# Editing a nanobody against a transcriptional regulator

The target was a transcriptional regulator, with this sequence: MKVKMYGSTDSVSSAKAQRWLDNHQLIYQFVDLDKKQLTREEVAELCHLENVYVERLFIVWSTAFKKIQSDFSSNGEEQLLLLCKKHHHLLRRPLIIIDDVLFVGYNERLLEELILQD

The starting nanobody, numbered sequentially rather than by an antibody scheme, was: EVQLVESGGGLVQPGGSLRLSCAASGFEDPLIGMSWVRQAPGKGLEWVATIGYRGRKKDYVDSVKGRFTISRDNAKKSLYLQMNSLRAEDTAVYYCAKGGRYRGSYDFDYRGQGTLVTVSS

A model of the two together, with the target as the first chain:
């Protein structure tokens, strides 16, 4: 089972997810969304997951997102790549990837369903 | 917005076969546990089968074991029920449901409108 988590230390939901992973003795890689820039590999990972789109990955309801949204003329995959490269601080958090399955936010029930059924 | 749409129901003779399909759309979260439930005329809901995300773990109610097979296609976000050796008591509205086992019981977040299966001579 390969686990990676994109999150931040100032996010309550990220902290809950980390505690849940620790309590289940799951080893995971942590990516700090507050760092200056995501790596090329991290951007590629997020943009190429199944069922990913801007509204799923980004806090589109925030004032900060709305300010930058008016400046974009591109759409689809190009827009998603640019947002991950230039505005990764607007990603929803945590983002949890377990064997290529993306969980957005902390949802204990879905995480437990995955563990108990497999 | 979110939808589970069942299809493949119909009228069939005893001993016959049907394949039910369920198409899921609009769900943001992963569809981890998926189930079929049914409701016979004048009866309550009966759990029929559950399948895990990877399709490895499959559970069935005793009355359908060996006759029904649950399967899924995650790329198509689809769930299936192959029903063989159908009997009159299999007559019911069949519902696709999101959910599986949680804390020791079957628990479902959402179900579709159903598809009618009638097994009659």

All structures and changes in binding came from prediction, not from measurement.

## Round 1: G52S

G52S, in CDR2, left predicted affinity about the same. The glycine had only grazed target Gln117, whereas the serine hydrogen-bonded to target Asp118 and rested against it. Binder Ile32 also picked up contact with target Leu110. These additions brought no clear benefit, so the starting design remained the incumbent.

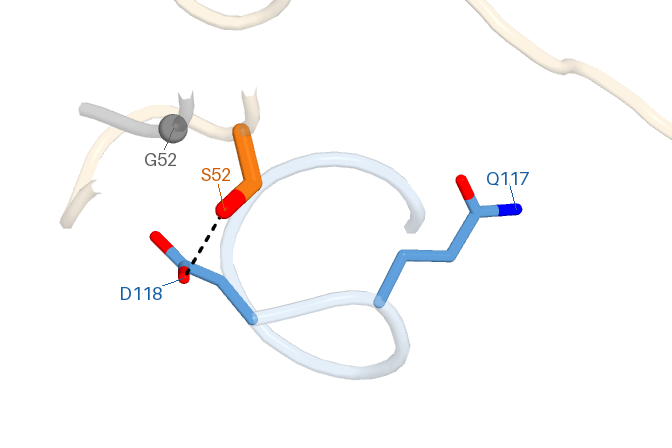
G52S beside target Gln117 and Asp118, with the old side chain in gray, the new one in orange and target residues in blue. Only one of the repeated predictions is pictured each time, with dashes for its possible hydrogen bonds; the text counts only contacts that most of the models share.

## Round 2: I32L

I32L, in CDR1, made a far poorer predicted binder and was dropped. The isoleucine had nestled against target Phe103, Glu113 and Leu114; with leucine, the nanobody could not be placed reliably. Both side chains are hydrophobic and equal in size, so the position of the branch probably mattered.

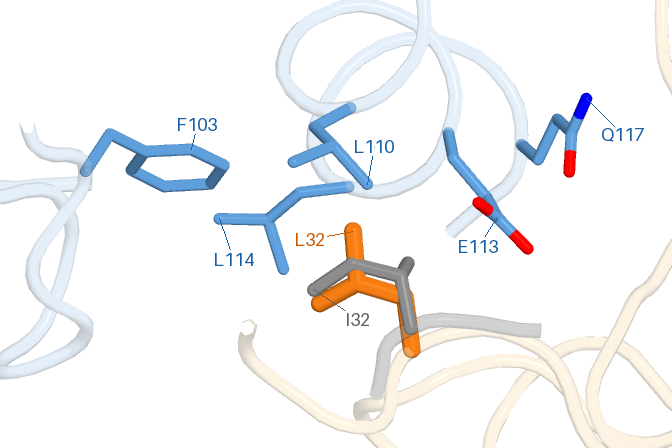
I32L among target Phe103, Leu110, Glu113, Leu114 and Gln117.

## Round 3: R56S

With R56S in the binder's CDR2, predicted binding was essentially unchanged. The arginine had made no consistent contact, and the serine merely brushed target Asp118, suggesting that neither contributed much. The edit was not kept.

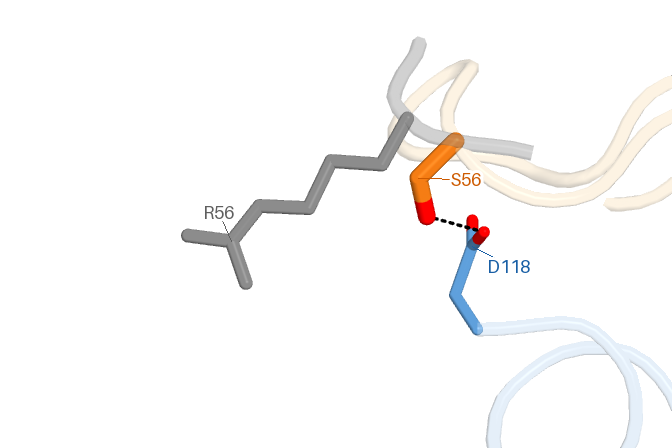
The binder's R56S edit, shown with target Asp118.

## Round 4: P30S

After P30S, in CDR1, predicted affinity fell sharply. The proline had lain against the target's strand residues Val101 and Phe103, and the variant had no dependable binding geometry. A small polar serine would plausibly cover this hydrophobic surface poorly and leave the loop more flexible. Proline stayed.

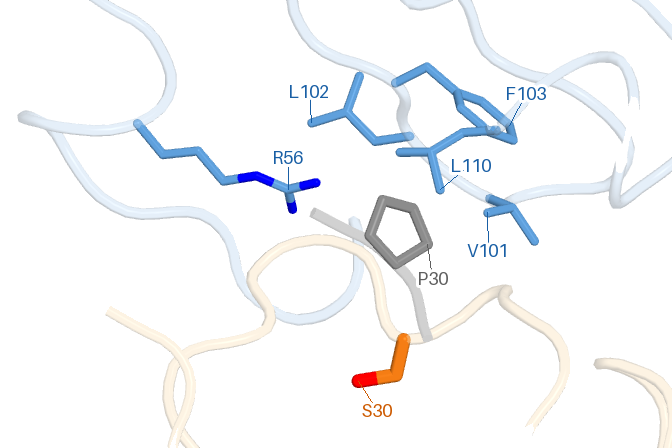
P30S laid onto the earlier design's pose, with target Arg56, Val101, Leu102, Phe103 and Leu110.

## Round 5: R101Y

The CDR3 variant R101Y was predicted to bind more tightly and became the incumbent. Arginine had scarcely reached target Gln117, while tyrosine was joined to it by a backbone hydrogen bond. The gain could have come from that bond or simply from removing a poorly suited arginine; this round alone could not separate the two.

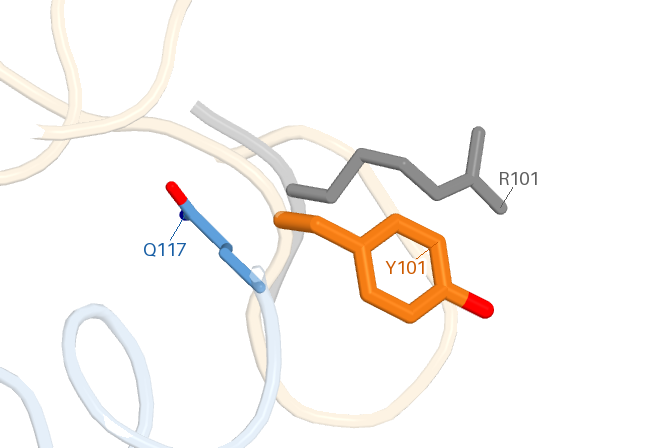
R101Y next to target Gln117.

## Round 6: I32L

I32L, tried again with R101Y in place, was far inferior by the score. Isoleucine's fit against target Phe103, Glu113 and Leu114 once more gave way to an uncertain placement. The CDR3 edit had evidently not made this site more tolerant, and the incumbent stood.

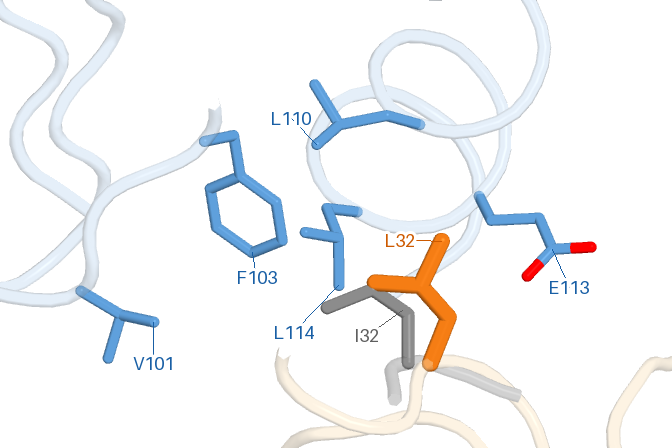
I32L with target Val101, Phe103, Leu110, Glu113 and Leu114.

## Round 7: R56S

Repeating the binder's R56S edit on the R101Y background produced no real change in predicted affinity. This time serine hydrogen-bonded to target Asp118, where arginine had lacked a stable partner, and binder Asp109 gained packing against target Arg109. As in round 1, an added bond to Asp118 did not mean a better design, and the edit was set aside.

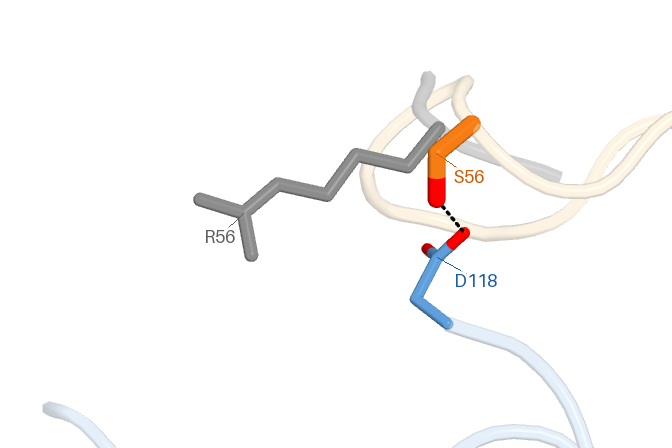
R56S in the binder, near target Asp118.

## Round 8: D107Q

D107Q, in CDR3, was about level with the incumbent by the score and was not adopted. Glutamine kept the backbone hydrogen bond to target Arg109 but lost aspartate's salt bridge and packing there. Meanwhile, binder Arg103 gained a salt bridge to target Glu112, which may have offset the loss.

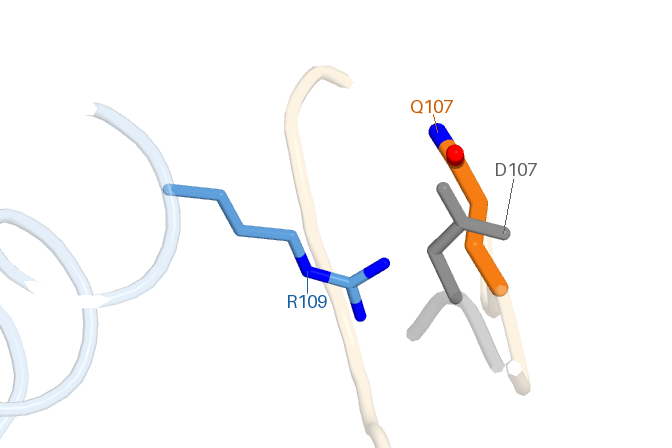
D107Q beside target Arg109.

## Round 9: Y102R

With Y102R, in CDR3, predicted binding was much weaker. The tyrosine had leaned on the target's helical residues Arg109 and Glu112, and no trustworthy arrangement emerged for the variant. Losing the ring's broad surface while putting a positive charge near target Arg109 was a likely cause. Tyrosine was retained.

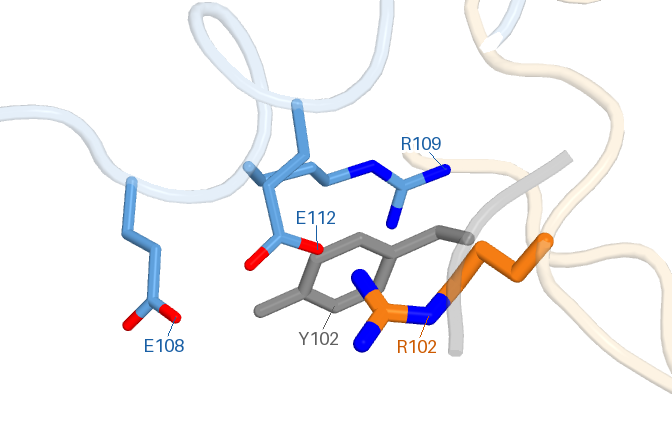
Y102R superimposed on the earlier design's pose, with target Glu108, Arg109 and Glu112.

## Round 10: I32E

I32E caused a steep fall in predicted affinity and was discarded. The variant could not be positioned with confidence, so only the old contacts offered an explanation. Glutamate in isoleucine's place would push a charge against hydrophobic target Phe103 and Leu114, close to the like charge of target Glu113.

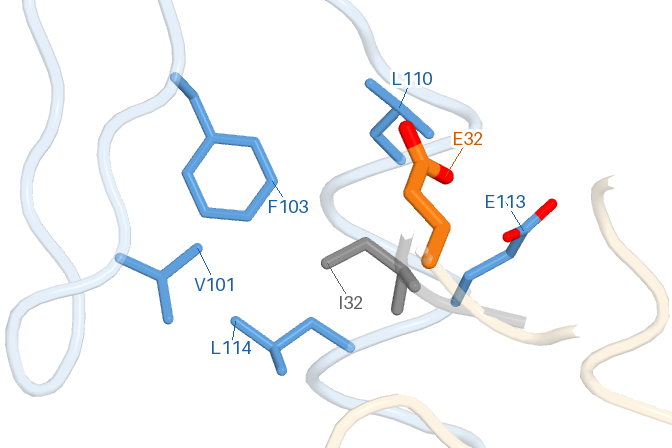
I32E laid onto the earlier design's pose, among target Val101, Phe103, Leu110, Glu113 and Leu114.

## Round 11: G33L

G33L, in CDR1, gave a better predicted binder. Glycine had made a backbone hydrogen bond to target Glu113; leucine instead packed against target Glu113 and Gln117. Elsewhere, binder Tyr102 gained a hydrogen bond and binder Arg103 a salt bridge, both to target Glu112.

Even polar side chains have nonpolar stems, and leucine probably filled space against these, perhaps also settling CDR3 onto the helix. The incumbent now carried G33L/R101Y.

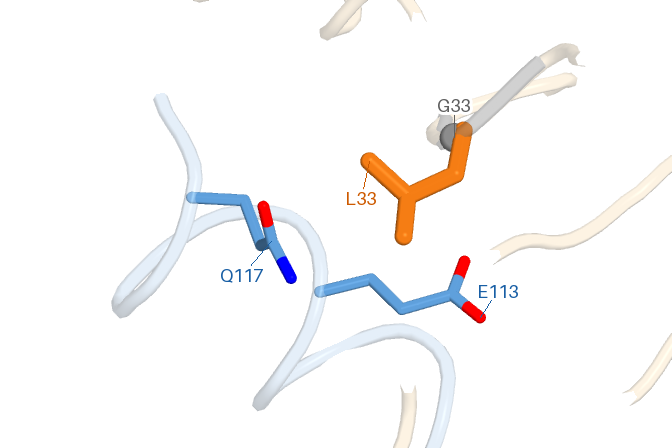
G33L alongside target Glu113 and Gln117.

## Round 12: R103S

The CDR3 variant R103S was predicted to bind more weakly and was not kept. Arginine had formed salt bridges with target Glu108 and Glu112, whereas serine found no lasting contact. This acidic stretch of helix appeared to reward a long, positively charged side chain.

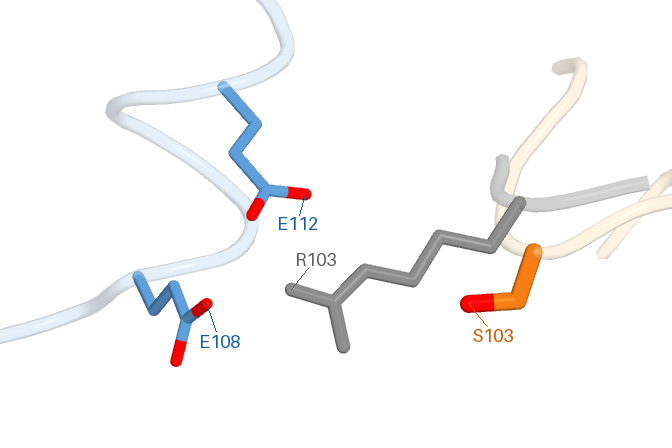
R103S with target Glu108 and Glu112.

## Round 13: Y53D

Y53D, in CDR2, left predicted binding far weaker. Tyrosine had rested on target Val101 and shared a backbone hydrogen bond with target Asp118; with aspartate, the complex had no convincing arrangement. The edit presumably removed hydrophobic cover and brought a negative charge near the target's acidic end. The incumbent was unchanged.

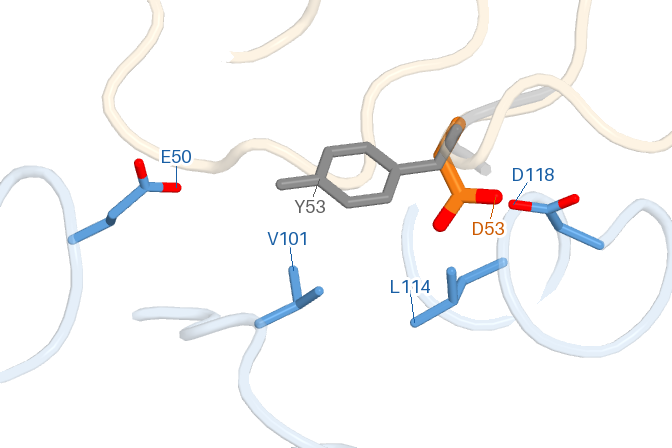
Y53D overlaid on the earlier design's pose, with target Glu50, Val101, Leu114 and Asp118.

## Round 14: K57R

After K57R, in CDR2, predicted affinity held roughly steady. Lysine and arginine both only skimmed target Gln117 and Asp118. The exchange preserved the positive charge and the marginal contacts, which probably explained the tie, and lysine stayed.

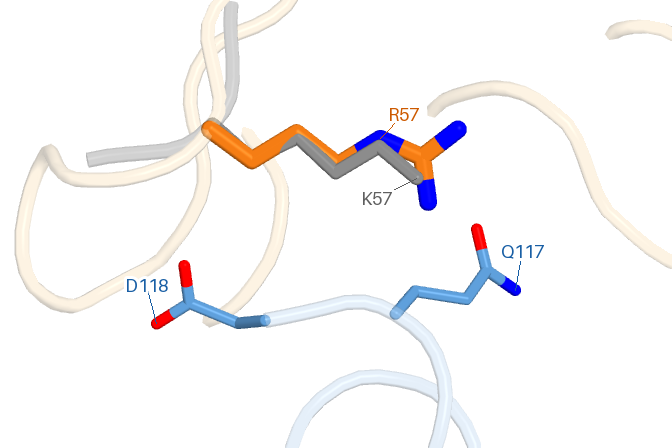
K57R near target Gln117 and Asp118.

## Round 15: P30R

P30R yielded a much poorer predicted binder and was rejected. Proline's seat on target Val101 and Phe103 was replaced by a poorly defined complex. With both small serine and large arginine disfavored, the site seemed to need proline's compact nonpolar ring, its constraint on the backbone, or both.

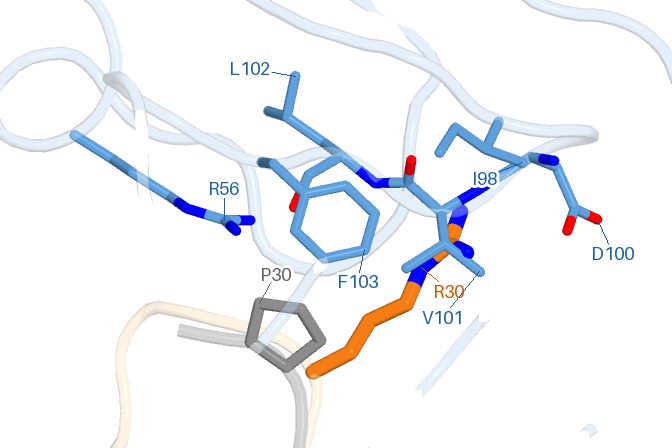
P30R laid onto the earlier design's pose, with target Arg56, Ile98, Asp100, Val101, Leu102 and Phe103.

## Round 16: K57D

With K57D, predicted affinity fell a long way, and the edit was dropped. Lysine's faint contacts with target Gln117 and Asp118 did not account for so large an effect, and the variant had no reliable placement to inspect. Since arginine had been tolerated, repulsion between the new aspartate and the target's acidic end was a reasonable guess.

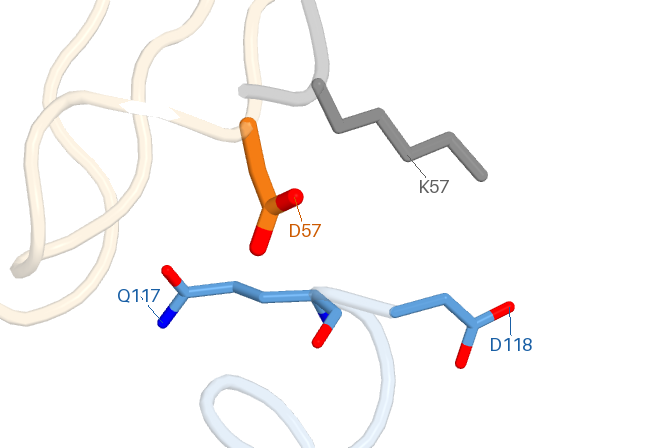
K57D beside target Gln117 and Asp118.

## Round 17: Y101M

Y101M was predicted to bind about as tightly as the incumbent and was not carried forward. Methionine made no persistent contact, so the backbone hydrogen bond to target Gln117 disappeared, as did the hydrogen bond between binder Tyr102 and target Glu112. Neither bond therefore looked essential, and the gain in round 5 may have owed more to replacing arginine with a large uncharged residue.

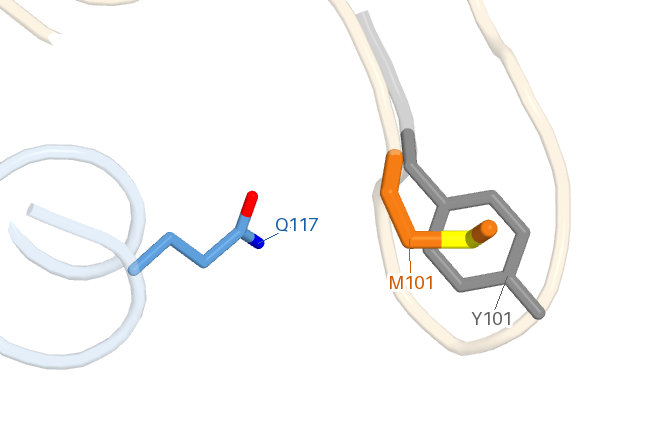
Y101M next to target Gln117.

## The final design

The best design was G33L/R101Y, a far better predicted binder than the starting nanobody, although its interface was modelled with only moderate confidence.

Its sequence was: EVQLVESGGGLVQPGGSLRLSCAASGFEDPLILMSWVRQAPGKGLEWVATIGYRGRKKDYVDSVKGRFTISRDNAKKSLYLQMNSLRAEDTAVYYCAKGGYYRGSYDFDYRGQGTLVTVSS

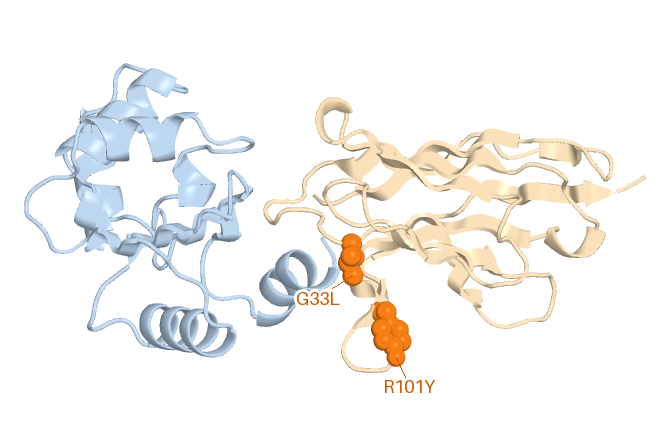
The whole final complex, with the target in pale blue, the binder in pale orange and the G33L/R101Y side chains as orange spheres.

## What this target wanted from a binder

The predictions favored a closely fitted hydrophobic center in CDR1. Binder Pro30 lay on target Val101 and Phe103, and binder Ile32 on target Phe103, Glu113 and Leu114. Beside them, leucine was preferred to glycine at binder position 33, where it covered target Glu113 and Gln117. Tyrosines flanked this center, with binder Tyr53 on target Val101 and binder Tyr102 on target Arg109 and Glu112. At binder position 101, uncharged tyrosine was favored over arginine, and methionine served about as well.

Around the edge, the predictions favored complementary charge: binder Arg103 facing target Glu108 and Glu112, and lysine or arginine at binder position 57, near target Asp118. Binder Glu28, Arg54 and Asp109 formed modelled salt bridges with target Arg92, Asp99 and Arg109, respectively, but were never edited, so their importance remained untested. Binder positions 52, 56 and 107 accepted the edits tried with little effect.

The predictions most strongly disfavored replacing binder Pro30 or Ile32, even with a residue as similar as leucine at 32, putting charged residues in place of binder Tyr53 or Tyr102, and reversing the charge at binder position 57. Exchanging binder Arg103 for serine carried a smaller but clear cost. Hydrogen bonds at the rim came and went with little change in predicted affinity, so shape and charge were the better guides.